The target is a bacterial protein of the AbiEii/AbiGii toxin family of nucleotidyl transferases, and the sequence here may be just one domain of it. The site is a patch of helices and loops where positively charged side chains mingle with hydrophobic and aromatic ones. Every structure and binding outcome that follows is computed, and none has been measured.

The target sequence: MKTSKQELLKESRMARFHPEILEKVWWLFEILEEISHHPFLQNRVALKGGTALNLFYFNVPRLSVDIDLNYIGSTERSEMLLERPMLEKALEAVFSKIGIVTHRIPKKHAGGKWQLKYPSHLNAQGNLEVDLNYMFRLPIYELERKDSQLVVGHIAKNVLLMNYQEIVAGKLTALLAREASRDLFDSYNLLLNDNLNFNQLRLILCVYGAMSSIDFRTISPDNIAFERKELSQKLIPVLRIDQQQWKNSASFYVERCREKLGNILPFVGQERKFLDCLYGEGKIDASLLTQDPDLIERIQNQPLLKWKAYLALKNQPVS

The starting design, a helical minibinder of 63 residues: MDDEDIVDMLEDILDKNIPEYRSIASSSGESGREKAIEFLRRVLKRNGLEDDIVYYLLSLIDK

In silico complex, binder last:
Amino acid sequence: MKTSKQELLKESRMARFHPEILEKVWWLFEILEEISHHPFLQNRVALKGGTALNLFYFNVPRLSVDIDLNYIGSTERSEMLLERPMLEKALEAVFSKIGIVTHRIPKKHAGGKWQLKYPSHLNAQGNLEVDLNYMFRLPIYELERKDSQLVVGHIAKNVLLMNYQEIVAGKLTALLAREASRDLFDSYNLLLNDNLNFNQLRLILCVYGAMSSIDFRTISPDNIAFERKELSQKLIPVLRIDQQQWKNSASFYVERCREKLGNILPFVGQERKFLDCLYGEGKIDASLLTQDPDLIERIQNQPLLKWKAYLALKNQPVS
Amino acid sequence: MDDEDIVDMLEDILDKNIPEYRSIASSSGESGREKAIEFLRRVLKRNGLEDDIVYYLLSLIDK
């Protein structure tokens, strides 16, 4: 249940991870395991993002301390709104149960955000953040249960995750939009992972791209890039010792990502037709992407796609 | 403001006003529906939003 300062320092030396970040991961696993055993929460929130990738699917090539959750308890907004106060109270009860002091950060819009403070072996206190998103409440692919990798003698067991292909689509969309080095690192690793299914990825990247802030008809592998200063500041400090070649070799990994994504991007077939209907006609036609009626229904009902369809119609010239 | 935030705000506005919309819409035939749509346009205007967003809100109601 608890870790020791000696275990933190030992693993820090072996892998060249900062002991403060290792301690954050240990507490992150405590939180996730408590959620996975909580009778109300266990089926209502799913982990996504770099933490899901690096600590569950990869062999911890880097540390990740962001706790990004989707509410997936109900697809209906009215039922989600009813559950929201109970769900947030349950999360705060989990934090309190394991000795975490919590501060709810006021939100402007969608979601919930908590700043967490935990007792630290290394400092007076440590910090974590939890983000909860209520907009992606209708997963397109089936959710997955996984155990984490072993970090500082701890495994978070039976954690509910977003589907691998769906996490991948979110990460690739972010990389193509903002050129962050951790997105590049994660994208290189996820494209090599055995869980990757290119047919599923082609569909889900098209849908997630369509929901993004950029026109995905204009996106190609050439959009993959990174900022060198950001790489030194954000990526290198969280890399395991055997990953440090990224300091001097990031251009090689850019080219590898471009090669792998060249098999999908730019969209020129059925996916391009879907985007043309959406952006040009304000029409969501998921039958262009799949014949599976359950997937068609889930895609057709995405609130962000409906919003994009509205924007397309608003911006059309009068004919 | 990003699209997730905009959509959440619009859904929240709709949720708060859907009972009055439905009350107006049920009043009498075509005139009731037209008046209910106009009610939503006024709600949007009071929130500093373009009135053509009403068509997006209507798409959520007819879901």

The binder's first helix lays Val7 against the target's Met135, Leu304 and Trp307, while its Asp8, Glu11 and Asp15 form salt bridges with the target's Arg77. From the third helix, Tyr56 rests on the target's Lys306, Trp307 and Tyr310. This design is our first baseline. Each step makes a few swaps in the binder and is compared with the baseline, the best design so far.

We begin with M1Q+E4T, which is predicted to bind far worse. The variant has no reliable pose, so we can only reason from the old contacts. The binder's Met1 merely grazes the target, but Glu4 hydrogen-bonds to the target's Asn133 and lies against Met135, Phe136 and Leu304. Threonine may be too short to do the same.

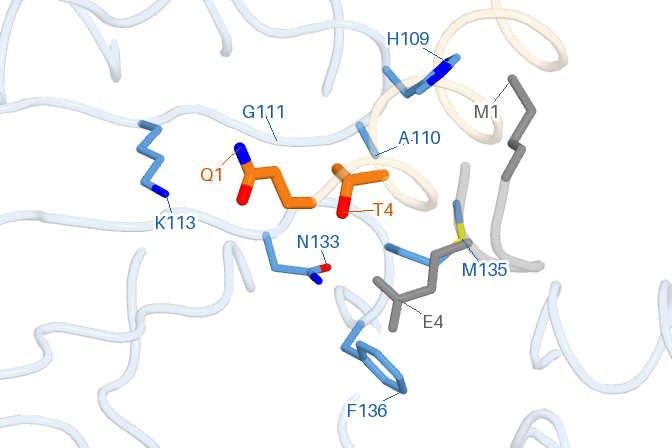
M1Q+E4T laid onto the baseline's pose near the target's His109, Asn133 and Met135, with old side chains gray, new ones orange and target residues blue. Throughout, dashed lines are the polar contacts of just the one model drawn; the text goes by what most predictions agree on, which may be fewer bonds.

Next comes D8F+M9I+K63Q, and the design is predicted to bind better. Position 8 gives up its salt bridge to the target's Arg77 and its hydrogen bond to the Ala110 backbone. The new ring still touches the target's His109 and Ala110, and also reaches Met80, Leu81 and Met135, largely hydrophobic company that should suit phenylalanine. Ile9 gains a contact with the target's His109, and Gln63 hydrogen-bonds to its Lys306, which the like-charged lysine only brushed. We cannot divide the credit, and all three swaps enter the baseline.

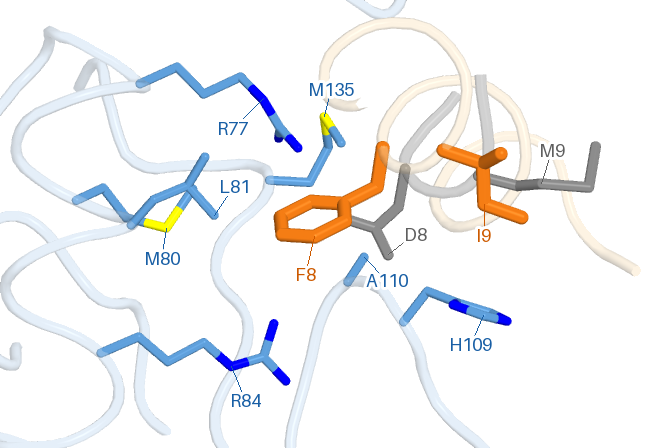
D8F+M9I with the target's Arg77, Met80, Leu81, His109, Ala110 and Met135.

With E4I+Y21F+R46E, predicted binding is worse. Ile4 keeps hydrophobic contact with the target's Met135 and Leu304 and adds Phe136, but it cannot hydrogen-bond to Asn133. The binder's Phe8 also slips off the target's Leu81. These losses may matter, though the swaps at 21 and 46, away from the interface, could contribute too.

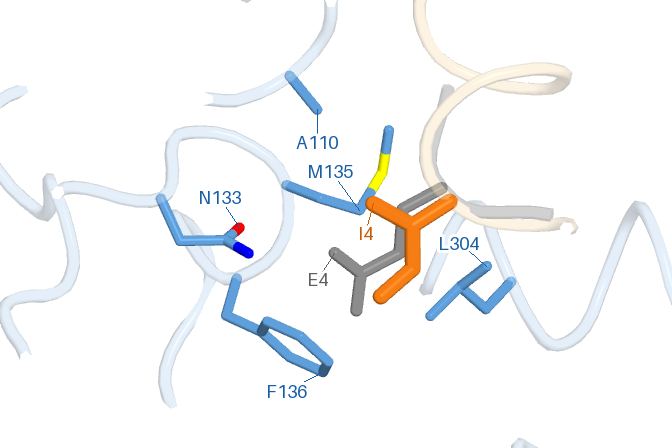
E4I beside the target's Asn133, Met135, Phe136 and Leu304.

F8L+E11D+D15G is predicted to bind far worse, and no convincing complex emerges. Leucine offers less surface than the Phe8 ring. Aspartate has less reach than Glu11, which bridges the target's Arg77 and Arg137. Glycine removes the binder's Asp15 salt bridge and tends to loosen a helix. Any of these could be responsible.

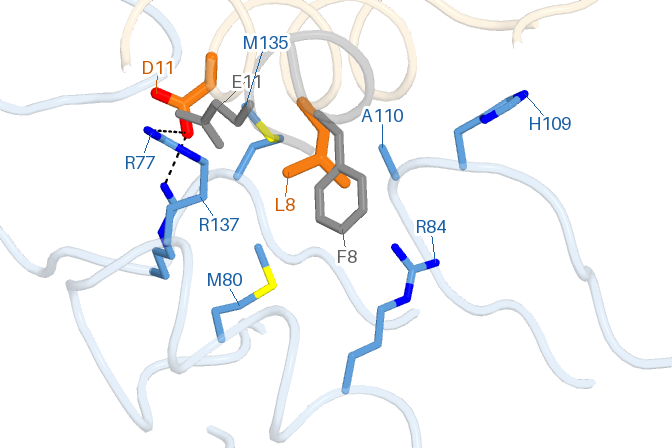
F8L+E11D among the target's Arg77, Met80, His109, Met135 and Arg137.

For V7A+D52N+Q63I, the prediction is far worse binding, with the placement uncertain. Val7 sits among the target's Met135, Pro303 and Trp307, where alanine would probably leave a gap. The other swaps alter the binder's hydrogen bonds, changing Asp52, the partner of the target's Tyr310, and removing the amide that meets its Lys306.

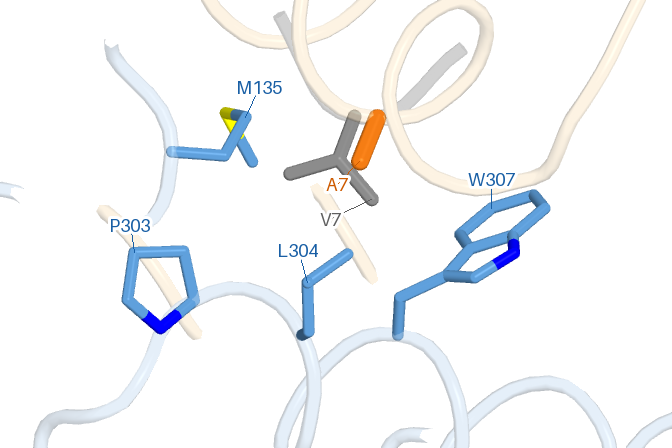
V7A with the target's Met135, Pro303, Leu304 and Trp307.

Now take E4S+F8T+L60P. It is predicted to bind far worse and finds no settled position. Small polar side chains replace both the long Glu4 and the Phe8 ring, presumably leaving the target's Met135 poorly covered. Proline may also disrupt the binder's third helix, where Leu60 leans on the target's Lys306.

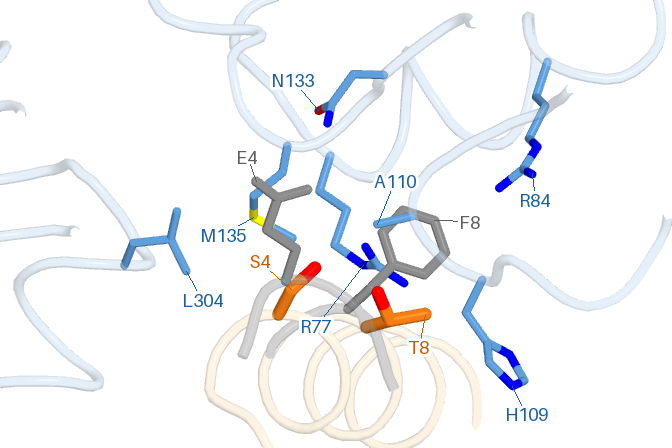
E4S+F8T laid onto the baseline's pose near the target's His109, Asn133 and Met135.

The swaps I6L+E11D+E50I give a design predicted to bind far worse, again without a dependable pose. Leucine is a modest change from Ile6, which touches the target's Trp307. The acids are likelier suspects: Glu11 is shortened beside the target's arginines, and isoleucine cannot replace the salt bridge from Glu50 to the target's Lys314.

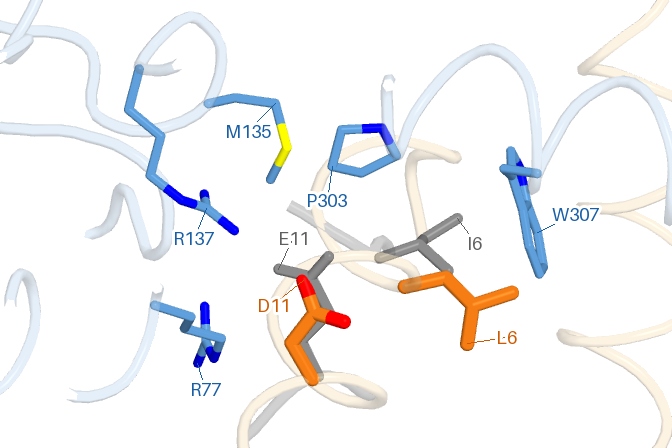
I6L+E11D laid onto the baseline's pose near the target's Arg77, Arg137 and Trp307.

D15L+E50N is predicted to bind far worse. With no trustworthy complex to inspect, we can say only that both swaps remove a salt bridge, from Asp15 to the target's Arg77 and from Glu50 to its Lys314. This step cannot tell us which swap matters.

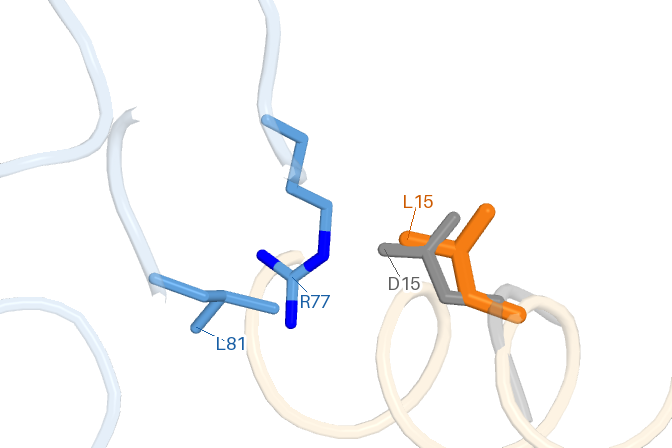
D15L laid onto the baseline's pose beside the target's Arg77 and Leu81.

Turning to Y56M+Q63N, we get far worse predicted binding and an unresolved pose. The binder's Tyr56 spreads its ring across the target's Lys306, Trp307 and Tyr310, and flexible methionine may be a poor substitute for that flat face. Asn63 keeps an amide but may fall short of the target's Lys306.

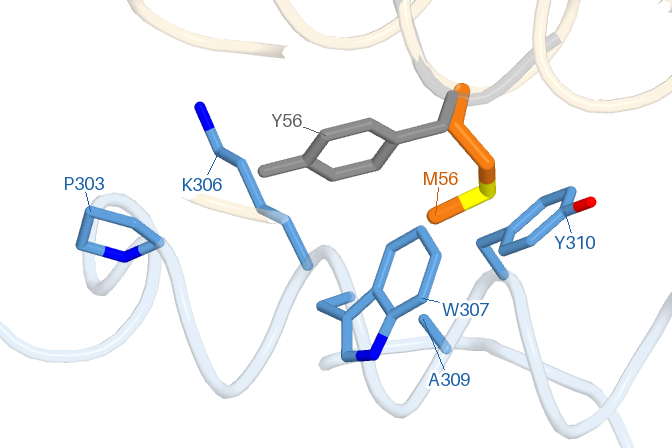
Y56M laid onto the baseline's pose near the target's Lys306, Trp307 and Tyr310.

V7I+I9L+Y56Q is predicted to bind far worse, and its docking is unclear. Isoleucine could crowd the space Val7 fills beside the target's Trp307, while leucine reshapes the side chain that meets the target's His109. Glutamine takes away the Tyr56 ring, perhaps the most drastic of these changes.

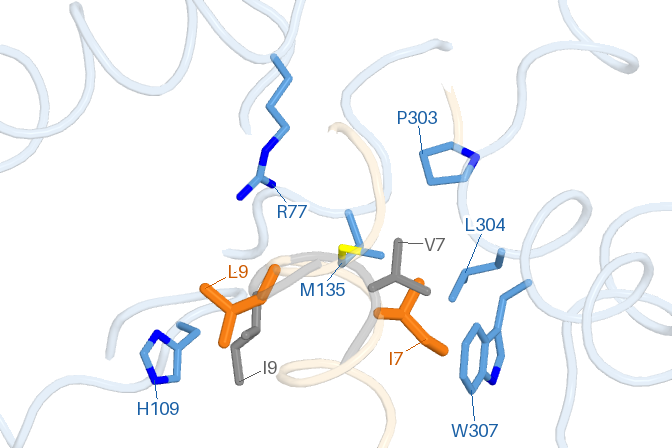
V7I+I9L with the target's His109, Met135, Pro303 and Trp307.

With D2S+F8Y+Y56I, the design is predicted to bind far worse, although here we have a pose to read. Tyr8 keeps the phenylalanine's contacts and adds a hydrogen bond to the target's Arg84. But Ser2 loses a salt bridge to the target's Lys108, and Ile56 leaves its Lys306 for Lys314. Nearby, the binder's Asp52 drops its hydrogen bond to the target's Tyr310 and displaces Glu50 as the partner of Lys314. A new hydrogen bond is no guarantee of a better predicted interface.

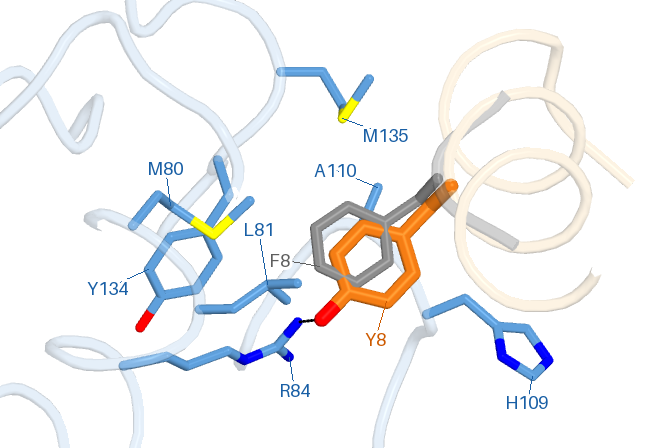
F8Y among the target's Met80, Leu81, Arg84, His109 and Met135.

E4Y+E11R comes out far worse in predicted binding, with no clear arrangement on the target. Arg11 puts a positive charge where glutamate paired with the target's Arg77 and Arg137, so repulsion is plausible. Tyr4 adds a bulky ring where Glu4 met the target's Asn133.

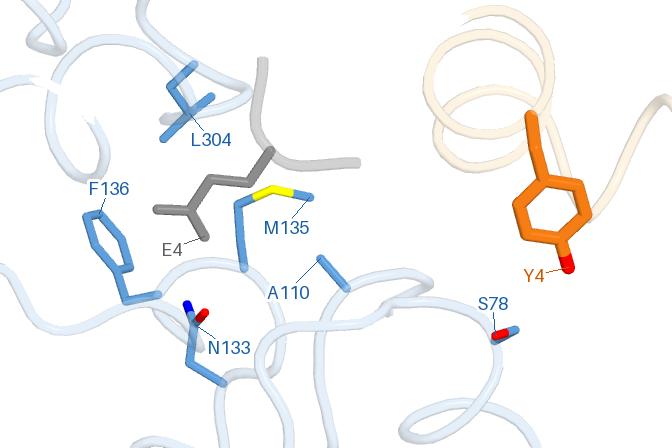
E4Y laid onto the baseline's pose near the target's Asn133, Met135 and Leu304.

Next is D15V+A25V, which is predicted to bind better. Val15 trades the salt bridge with the target's Arg77 for close contact with Arg77, Ser78 and Leu81. The binder's Phe8 now also touches the target's Arg84, and Asp52 gains bonds to Tyr310 and Lys314. Val25 makes no lasting contact, though it could act through the fold. So the charge at 15 appears dispensable. The earlier leucine may have fitted less well, or may have suffered from its pairing with E50N. Both valines join the baseline.

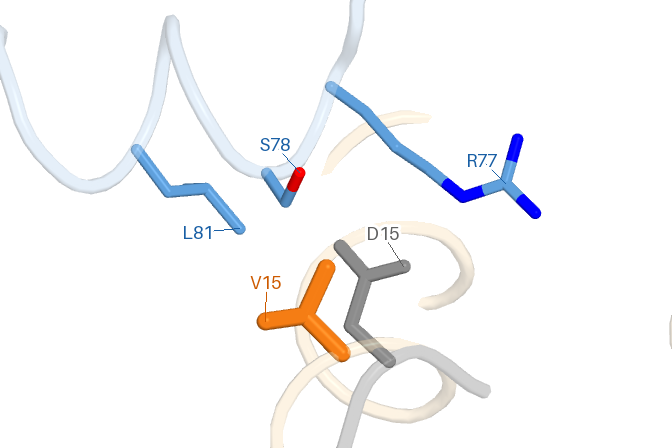
D15V beside the target's Arg77, Ser78 and Leu81.

I6L+Y21F is predicted to bind better. Leu6 touches the target's Trp307 just as isoleucine did, and position 21 stays off the interface. The binder even loses the Asp52 salt bridge to the target's Lys314 and the Ile53 contact with its Trp307, so contacts do not explain the gain. Leucine's greater liking for helices is one possibility. Each swap appeared earlier in a losing combination, which shows how partners can mask an effect. Both are carried forward.

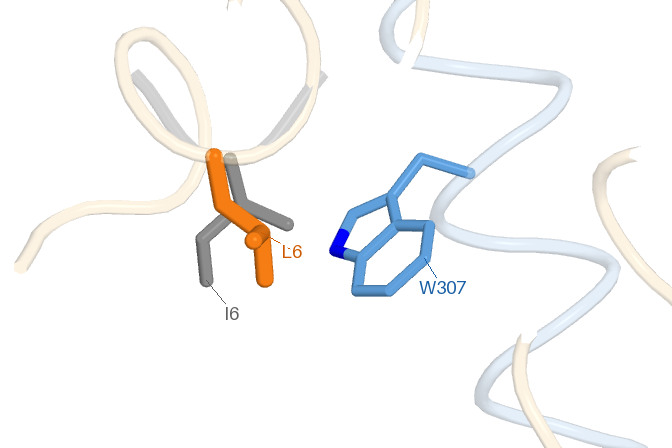
I6L beside the target's Trp307.

For E30S+R46E, binding is predicted to be far worse. Neither position, one in a loop and one in the binder's second helix, holds a contact with the target before or after. The interface offers no explanation, and an effect on the binder's fold or charge is only a guess. R46E was also part of the earlier loss with E4I.

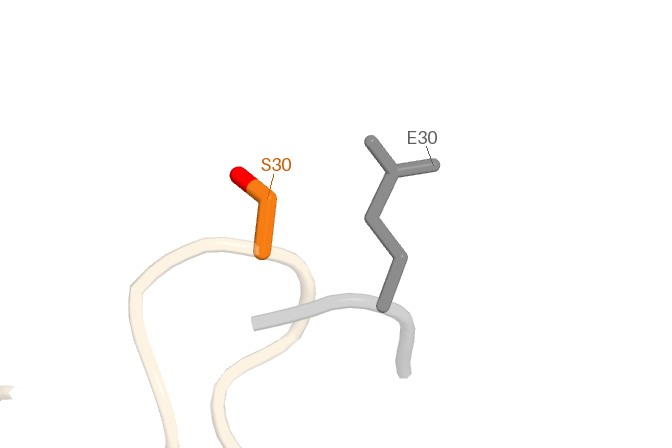
E30S, with no target residue close enough to be drawn.

E4I+L57V is predicted to bind far worse and lacks a credible pose. In this baseline, Glu4 forms a salt bridge to the target's Lys108 as well as its hydrogen bond to Asn133, and isoleucine can make neither. Leu57 has no stable contact with the target, but valine there might weaken the binder's third helix.

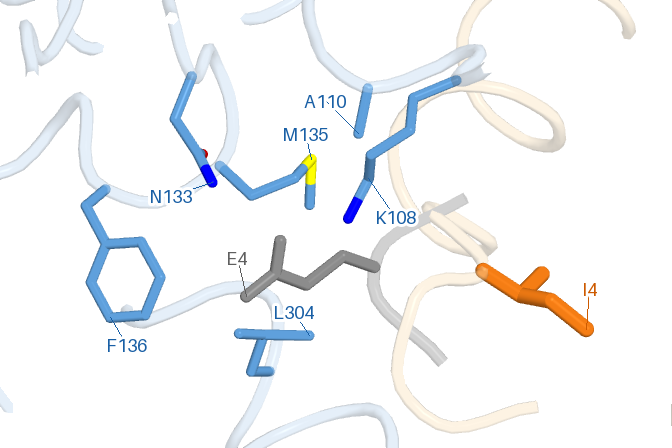
E4I laid onto the baseline's pose near the target's Lys108, Asn133 and Met135.

Then E4I+E50D gives far worse predicted binding, with the pose again in doubt. Position 4 loses the same polar partners, and Asp50 keeps its charge but may not reach the target's Lys314. Every variant that replaces Glu4 has fallen behind, which suggests it matters, although it is never changed alone.

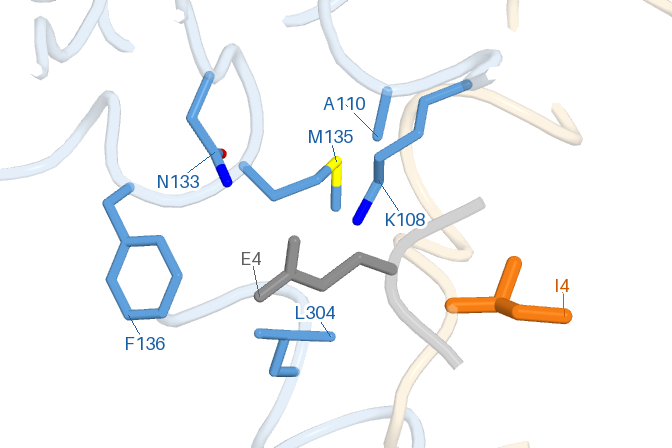
E4I laid onto the baseline's pose beside the target's Lys108, Asn133, Phe136 and Leu304.

The best design overall is therefore the baseline carrying I6L+D8F+M9I+D15V+Y21F+A25V+K63Q. It is predicted to bind far better than the starting design, and its modelled interface is confident.

Its sequence: MDDEDLVFILEDILVKNIPEFRSIVSSSGESGREKAIEFLRRVLKRNGLEDDIVYYLLSLIDQ

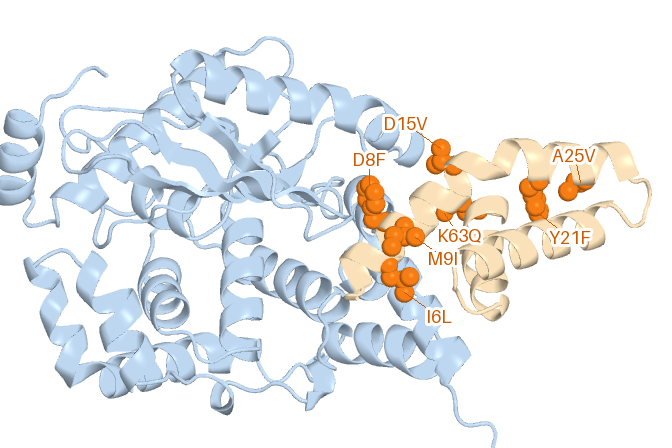
The final complex, with the target pale blue, the binder pale orange and the side chains that differ from the start as orange spheres.

So what does this target want from a binder? Since the swaps always come in groups, the answer rests on patterns. The predictions favor a hydrophobic face on the first helix: phenylalanine at 8 against the target's Met80, Leu81 and Met135, valine at 15 beside its Leu81, and isoleucine at 9 on its His109. Leu6, Val7 and Leu10 of the binder cover the target's Trp307. From the third helix, they favor an aromatic ring at 56 across the target's Lys306, Trp307 and Tyr310, with glutamine at 63 reaching Lys306.

Around that face, the predictions favor long acidic side chains: Glu4 for the target's Lys108 and Asn133, Glu11 for its Arg77 and Arg137, and Glu50 for its Lys314. They argue against shortening, neutralizing or reversing those charges, resizing Val7, giving up the ring at 8 or 56, and putting proline or glycine into the contact helices. Even away from the interface they call for care, since swaps that touch nothing on the target can still make predicted binding far worse.